Student: The target is a DNA-binding protein from Comamonas: MIEEKVEVKISKQDYESFMKSWLTVYQLSQKFPAFSENSIRALIYASKPRLRAKSKNGEEYVPGNGLAHAIRKVGRRVLIDECAFAEWINSQSAS

The starting antibody Fv is: VH: QVQLVQSGAEVKKPGSSVKVSCKASGGTFIILAISWVRQAPGQGLEWMGGINFLSGRTNYAQKFQGRVTITADESTSTAYMELSSLRSEDTAVYYCARERYVPPHYVMEVWGKGTTVTVSS VL: QSVLTQPPSVSAAPGQKVTISCSGSSSNFEFLRVSWYQQLPGTAPKLLIYDDNKRPSGIPDRFSGSKSGTSATLGITGLQTGDEADYYCGTTDVSGGVEAVFGGGTKLTVL

Folding the sequences together gives this model.
């Protein structure tokens, strides 16, 4: 007897949620002890481009640190994709 | 720069089991996930299962459920695959691959050189 | 149902171009990301293309990938005898759980 799995049509959002593991800042700091909650919050703040200076030719921005895609905000809560955070660490230690 | 070093070739009798190791070395990085893929002589690639080092979660191909056990030792950056109740059709080259997380998916970025397992009476 | 179908073989002369197809049977194929792997004779597979169309560092741009509908395609231009290999598509299937899936492979012969 061939048992066929029932194929379930799923939304893109459901599929992506299936593949991710979200942690709070506290939980992430427990899993990566080298990063305190304060240091993680600093990384989250630095994830977006920030205004550095204005000049005659326009505004100069400091680019984000590359972590923005790993961060989701739900109201006042911030969640971090732990697997994306781990790969981000890998990208920062390449030198 | 990262390399996956696999344990040496094995010759096994039917009914026994084999345990293959896969150690990541070279460079500093967090091993996120290791997958195991086998290839019988003249055949294609067949995914067996994998383990996520952060969560400890394992996933197995349905074909191997109940016969394969995948474990990891994060302290040594080593994954293990054990296949039990060996049959002649389990003769294959067994590869490990380090999976890179490219959200929301994984991709087998780095491969070991393979471990030949021969099952014969 | 998560089957990736590839032609068993393709061939072309040096300098020409070739495409290798990878057809997905799953209705979830649109969410899947396709990778392509090259396996030279006697060696381990090597990643050529990930995330449908991206090349890892060191892969020349004569290798390209695309995906639409129920199909993904690996394109190789400027064929060289050293391109003679087996080529596999792969993806993740979630229809019955999280599993990796490979196509059956395509043998490329450079004549």
């Amino acid at each position: 007897m061939i048992e066929e799995k029932v194929e379930v049509k799923i939304s893109k959002q459901d599929y992506e949620s299936f593949m991710k593991s979200w942690l709070t800042v506290y939980q992430l700091s427990q899993k990566f002890p080298a990063f305190s909650e304060n240091s993680i919050r600093a990384l989250i703040y630095a994830s977006k481009p920030r205004l550095r200076a204005k000049s005659k030719n326009g505004e100069e921005y400091v680019p984000g640190n590359g972590l923005a895609h790993a961060i989701r905000k739900v109201g006042r809560r911030v969640l971090i994709d732990e697997c994306a955070f781990a790969e981000w660490i890998n990208s920062q230690s390449a030198s | 720069q990262v390399q996956l070093v696999q344990s040496g070739a094995e010759v096994k009798k039917p009914g026994s089991s084999v345990k293959v190791s896969c150690k990541a070395s070279g460079g500093t990085f967090i091993i996120l996930a290791i997958s195991w893929v086998r290839q019988a002589p003249g055949q294609g690639l067949e995914w067996m299962g994998g383990i996520n080092f952060l969560s400890g979660r394992t996933n197995y191909a349905q074909k191997f459920q109940g016969r394969v056990t995948i474990t990891a030792d994060e302290s040594t950056s080593t994954a293990y695959m054990e296949l039990s109740s060996l049959r002649s059709e389990d003769t294959a080259v067994y590869y490990c691959a380090r999976e890179r997380y490219v959200p929301p998916h994984y991709v087998m970025e780095v491969w070991g050189k393979g471990t030949t397992v021969t099952v014969s009476s | 149902q998560s089957v990736l179908t590839q032609p068993p073989s393709v061939s072309a002369a040096p300098g020409q171009k070739v495409t290798i197809s990878c057809s997905g049977s799953s209705s979830n194929f649109e969410f899947l990301r396709v990778s392509w792997y090259q396996q030279l004779p006697g060696t381990a597979p090597k990643l050529l293309i990930y995330d449908d169309n991206k090349r890892p560092s060191g892969i020349p741009d004569r290798f390209s990938g695309s995906k639409s509908g129920t199909s993904a395609t690996l394109g190789i231009t400027g064929l060289q005898t050293g391109d003679e290999a087996d080529y596999y598509c792969g993806t993740t299937d979630v229809s019955g759980g999280v599993e990796a899936v490979f196509g059956g492979g395509t043998k490329l012969t450079v004549l």

Tutor: Every structure and effect on binding here is a computed prediction, not a laboratory measurement.

Student: Numbering sequentially along the binder's heavy chain (HC) and light chain (LC), is predicted binding enhanced by HC p.Tyr101Pro?

Tutor: No, greatly diminished. In the template, meaning the best design so far, this CDR-H3 tyrosine lies against target Asp81, Cys83, Ala84 and Glu87. It hydrogen-bonds to Asp81 and, through its backbone, to Glu87. The mutant cannot be placed reliably on the target. Proline lacks the aromatic ring, the hydroxyl and the backbone NH, so it probably removes several interactions at once.

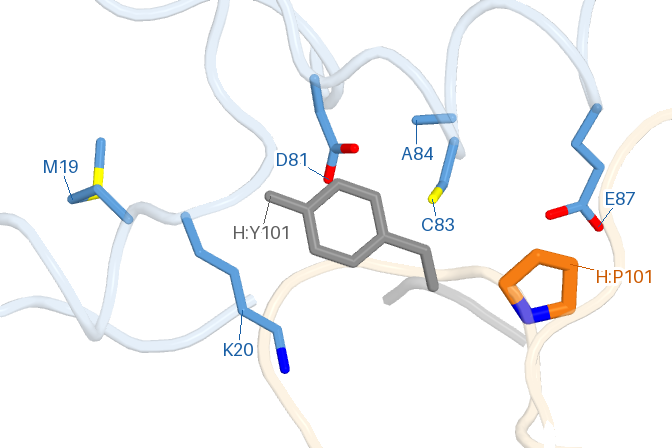
HC p.Tyr101Pro, with the old side chain gray, the new one orange, and target residues including Asp81, Cys83, Ala84 and Glu87 blue. Here and below, any dashes link polar atoms that lie close in one sampled model; the discussion ignores those that don't recur across predictions.

Student: Could HC p.Tyr101Ile weaken the modelled interaction?

Tutor: Yes, it is predicted to weaken it severely, leaving no dependable binding arrangement. Isoleucine keeps the backbone NH and is hydrophobic, which suggests those properties are not enough without tyrosine's flat ring or hydroxyl.

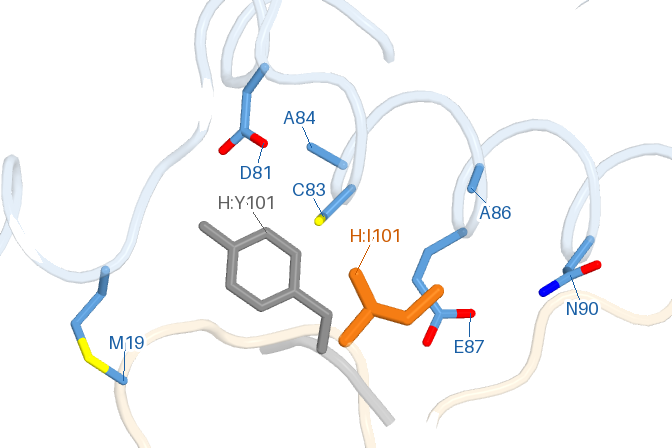
HC p.Tyr101Ile laid onto the template's pose, near target Asp81, Cys83, Ala84 and Glu87.

Student: Is computed binding impaired by HC p.Ile30Gln?

Tutor: Yes, heavily impaired. HC Ile30, in CDR-H1, nestles against target Phe32, Ala86 and Ile89, while its backbone hydrogen-bonds to target Asn90. With glutamine, the complex becomes uncertain. A polar amide is probably a poor match for that hydrophobic patch.

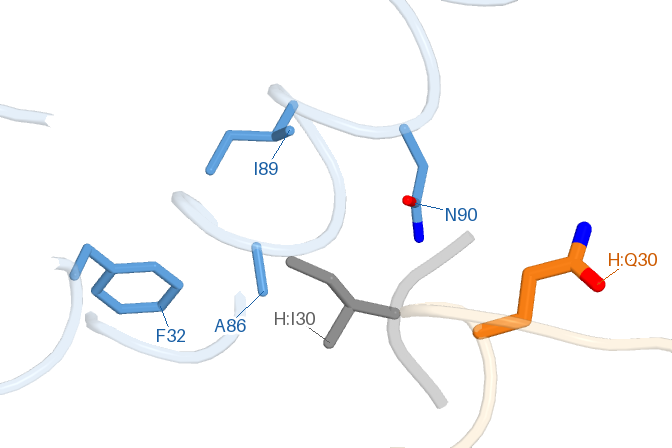
HC p.Ile30Gln beside target Phe32, Ala86, Ile89 and Asn90.

Student: What happens to expected affinity when LC p.Asn28Asp is introduced?

Tutor: Predicted affinity falls. LC Asn28, in CDR-L1, hydrogen-bonds to the backbone of target Val8 and Ile10, whereas the mutant has no well-defined placement. Aspartate has a similar shape, but its negative charge may be unwelcome beside backbone carbonyl oxygens.

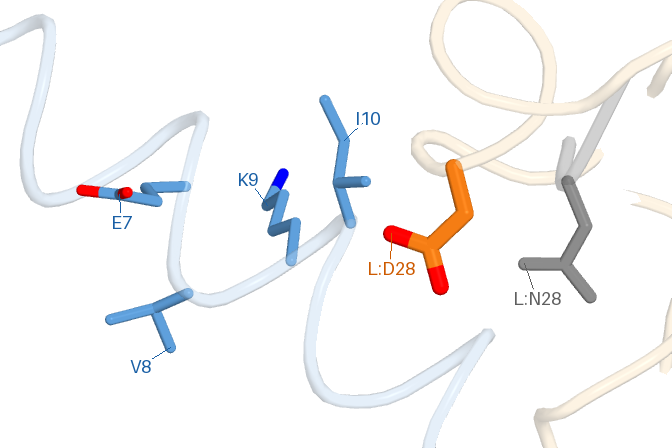
LC p.Asn28Asp with target Glu7, Val8, Lys9 and Ile10.

Student: Is modelled binding enhanced by LC p.Asn28Thr?

Tutor: No, essentially unaltered, so the starting design remains the template. Threonine makes no consistent target contact, while HC Pro104 picks up one with target Lys20. The asparagine's hydrogen bonds thus appear dispensable, pointing to charge as aspartate's problem.

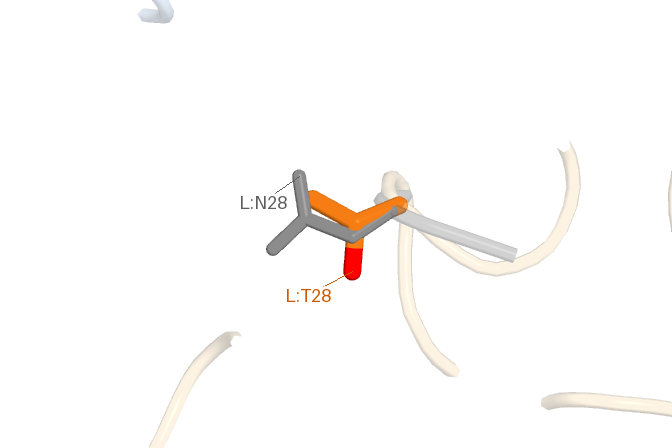
LC p.Asn28Thr, with the old binder laid onto the new pose and no target residue close enough to draw.

Student: Could HC p.His105Lys weaken the predicted interaction?

Tutor: Yes, it is expected to weaken it sharply. HC His105, in CDR-H3, only grazes target Tyr15 and Met19, yet the mutant has no convincing fit. Such light contacts do not explain the size of the loss, though a flexible, charged chain may suit those neighbours less than a compact ring.

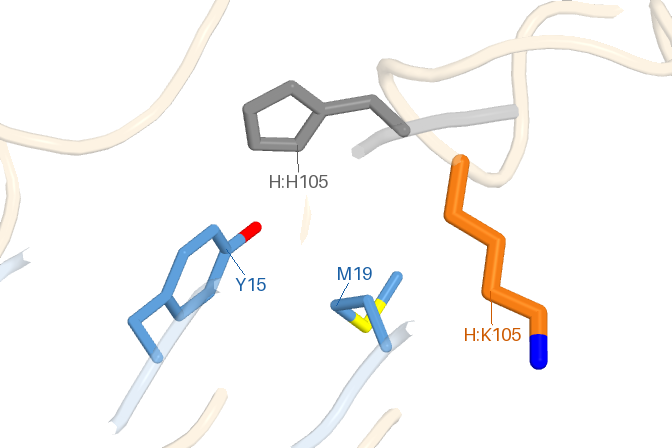
HC p.His105Lys laid onto the template's pose, beside target Tyr15 and Met19.

Student: Is predicted binding impaired by HC p.Pro103Leu?

Tutor: Yes, severely. HC Pro103 just brushes target Lys20, His69 and Ala84, and with leucine the binder's position is unresolved. The contacts offer little explanation. Proline may hold CDR-H3 in a useful shape, or leucine may be too bulky here.

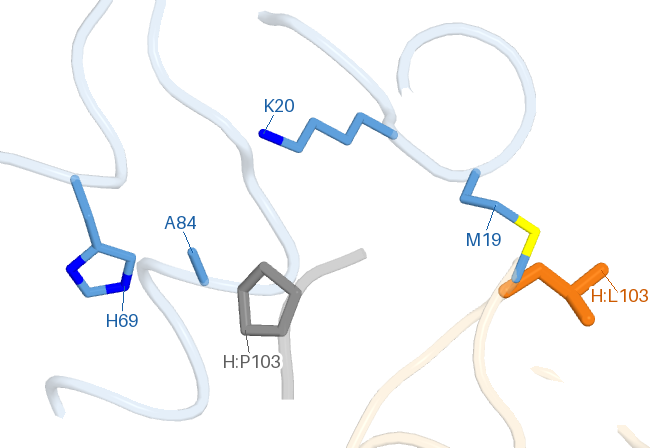
HC p.Pro103Leu laid onto the template's pose, near target Met19, Lys20, His69 and Ala84.

Student: What happens to computed affinity with LC p.Phe31Trp?

Tutor: Predicted affinity rises, and this mutant becomes the template. The CDR-L1 phenylalanine rests on target Ile10, Ser11, Lys12 and Tyr15; tryptophan keeps Lys12 and Tyr15. Elsewhere, HC Tyr106 now meets target Met19, LC Val94 reaches target Ile10, and LC Val98 meets target Tyr15, which LC Leu32 releases. The larger ring may help by shifting how the surrounding loops settle on this hydrophobic surface.

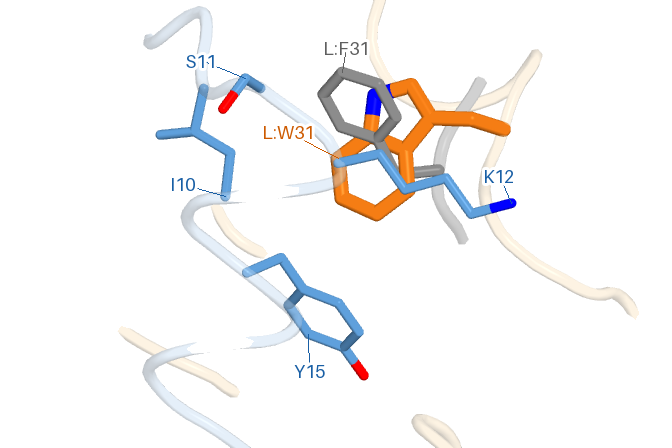
LC p.Phe31Trp with target Ile10, Ser11, Lys12 and Tyr15.

Student: Is modelled binding enhanced by HC p.Pro104Asp?

Tutor: No, greatly diminished. In the new template, this CDR-H3 proline sits against target Tyr15 and Glu16. The mutant yields no trustworthy complex. Aspartate would bring negative charge close to that glutamate and also loosen the loop, and either could be responsible.

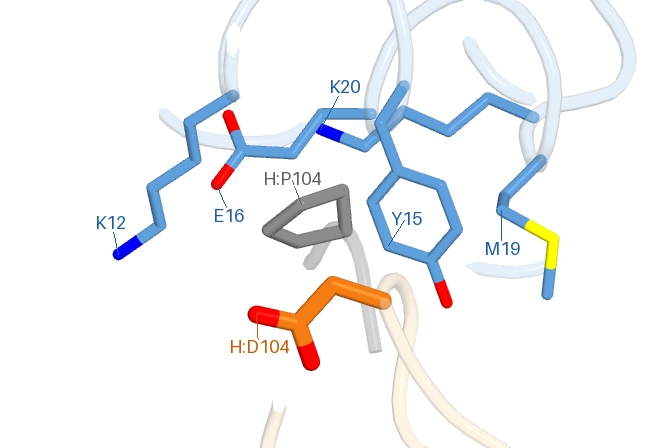
HC p.Pro104Asp near target Tyr15, Glu16, Met19 and Lys20.

Student: Could HC p.Ile30Thr weaken the computed interaction?

Tutor: Yes, it is predicted to weaken it. Isoleucine's packing against target Phe32, Ala86 and Ile89 disappears, as does the backbone hydrogen bond to target Asn90, which threonine merely skims. Threonine is branched like isoleucine but smaller and polar. As with glutamine, the likely lesson is that this patch prefers a hydrocarbon side chain.

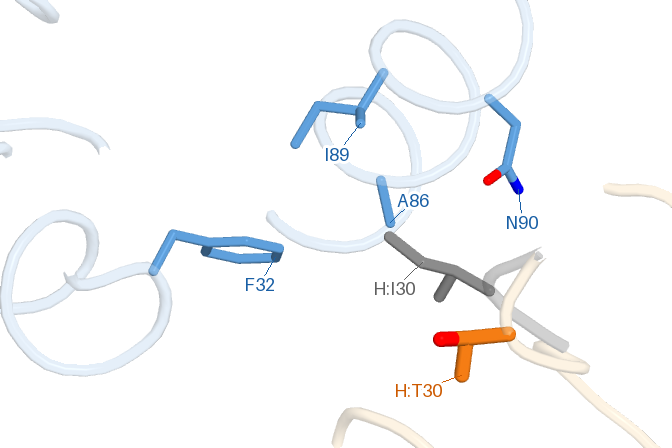
HC p.Ile30Thr beside target Phe32, Ala86, Ile89 and Asn90.

Student: Is expected binding impaired by HC p.Gly56Pro?

Tutor: Not at all; it is predicted to be enhanced, and the substitution joins the template. Neither residue at this CDR-H2 position keeps in contact with the target, so contacts do not explain the gain. Replacing flexible glycine with proline might steady the loop in a favorable shape.

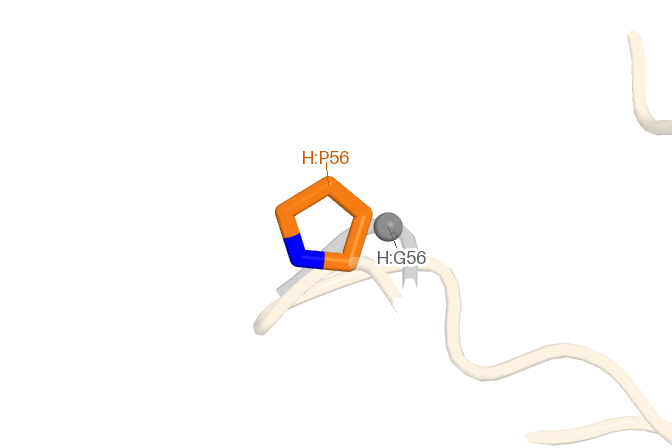
HC p.Gly56Pro, with no target residue near enough to be drawn.

Student: What happens to modelled affinity when HC p.Tyr101Ile is introduced into this updated template?

Tutor: Predicted affinity falls steeply again. Tyrosine still hydrogen-bonds to target Asp81 and Glu87 and covers target Cys83 and Ala84, while isoleucine leaves the binder's placement in doubt. The gains elsewhere apparently cannot make up for losing it.

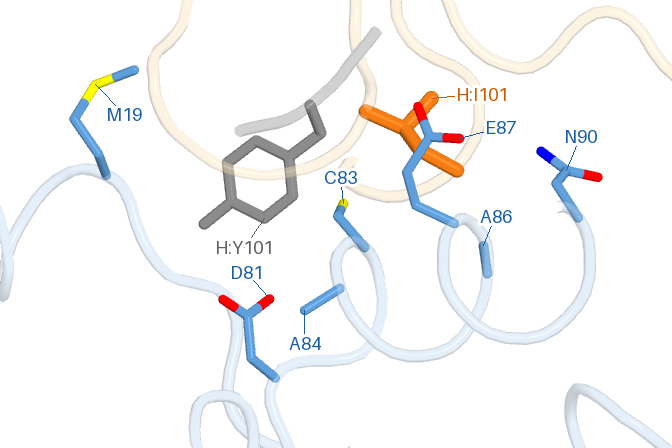
HC p.Tyr101Ile laid onto the updated template's pose, near target Asp81, Cys83, Ala84 and Glu87.

Student: Is predicted binding enhanced by HC p.Ser55Leu?

Tutor: Yes, enhanced, and this mutant becomes the template. The CDR-H2 serine hardly reaches target Glu82. Leucine presses against target Glu82 and Cys83, and its backbone hydrogen-bonds to target Lys31. The longer nonpolar side chain plausibly fills space beside the cysteine and the glutamate's carbon stem.

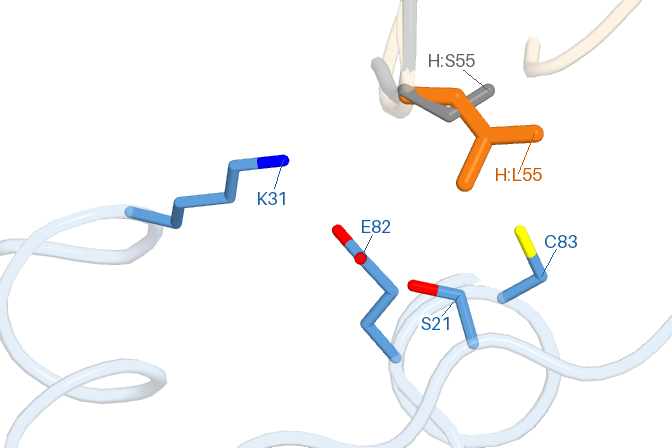
HC p.Ser55Leu with target Ser21, Lys31, Glu82 and Cys83.

Student: Could HC p.Leu32Pro weaken the modelled interaction?

Tutor: Yes, it is expected to weaken it. HC Leu32, in CDR-H1, leans on target Cys83 and Glu87. Proline keeps only a glancing contact with Glu87, and HC Leu54 also loses its packing against target Glu82. Proline probably lacks the reach and may distort the loop.

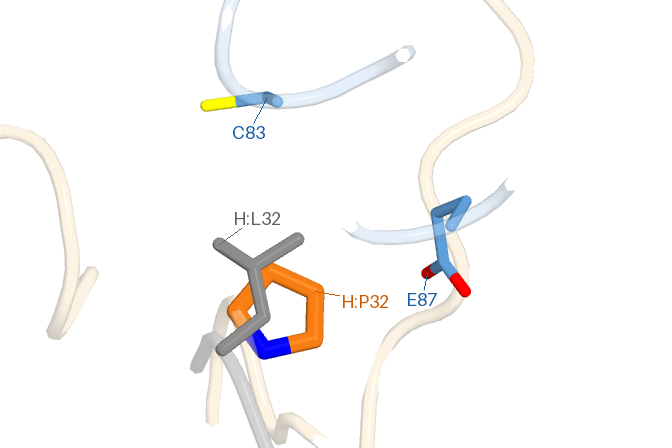
HC p.Leu32Pro beside target Cys83 and Glu87.

Student: Is computed binding impaired by HC p.Tyr101Ser?

Tutor: Yes, drastically. Where tyrosine spans target Asp81, Cys83, Ala84 and Glu87, serine gives no clear mode of binding. It retains a hydroxyl, but on a much shorter side chain. Taken with proline and isoleucine, this suggests the site needs the ring's surface and reach.

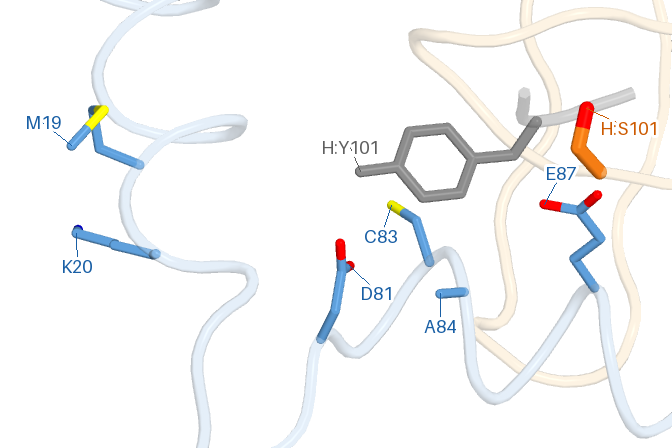
HC p.Tyr101Ser near target Asp81, Cys83, Ala84 and Glu87.

Student: Which design comes out best overall?

Tutor: The one combining HC p.Ser55Leu/p.Gly56Pro with LC p.Phe31Trp. It is predicted to bind far better than the starting design, with a confidently modelled interface. Its sequence is: VH: QVQLVQSGAEVKKPGSSVKVSCKASGGTFIILAISWVRQAPGQGLEWMGGINFLLPRTNYAQKFQGRVTITADESTSTAYMELSSLRSEDTAVYYCARERYVPPHYVMEVWGKGTTVTVSS VL: QSVLTQPPSVSAAPGQKVTISCSGSSSNFEWLRVSWYQQLPGTAPKLLIYDDNKRPSGIPDRFSGSKSGTSATLGITGLQTGDEADYYCGTTDVSGGVEAVFGGGTKLTVL

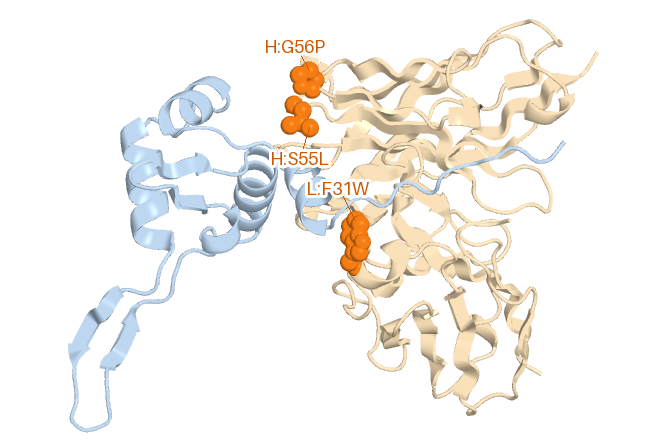
The whole final complex, with the target pale blue, the binder pale orange, and side chains that differ from the start as orange spheres.

Student: So what does this target want from a binder?

Tutor: The predictions favor aromatic and hydrophobic packing on two surfaces. Around the target helix running from Glu82 to Asn90, they favor tyrosine at HC 101, isoleucine at HC 30, and leucine at HC 32 and HC 55. HC Leu54 adds packing and HC Arg98 forms a salt bridge with target Glu87, although no mutant probes either. Around target Tyr15 and Met19, they favor tryptophan at LC 31, proline at HC 104 and histidine at HC 105, which hydrogen-bonds to target Tyr15 in the final model. HC Tyr106, LC Val94 and LC Val98 add packing there. Proline is also favored at HC 56 and HC 103, perhaps for loop shape, while LC 28 accepts asparagine or threonine.

The predictions argue against giving up the ring at HC 101, putting a polar side chain at HC 30 or proline at HC 32, and introducing charge as aspartate at LC 28 or HC 104 or as lysine at HC 105.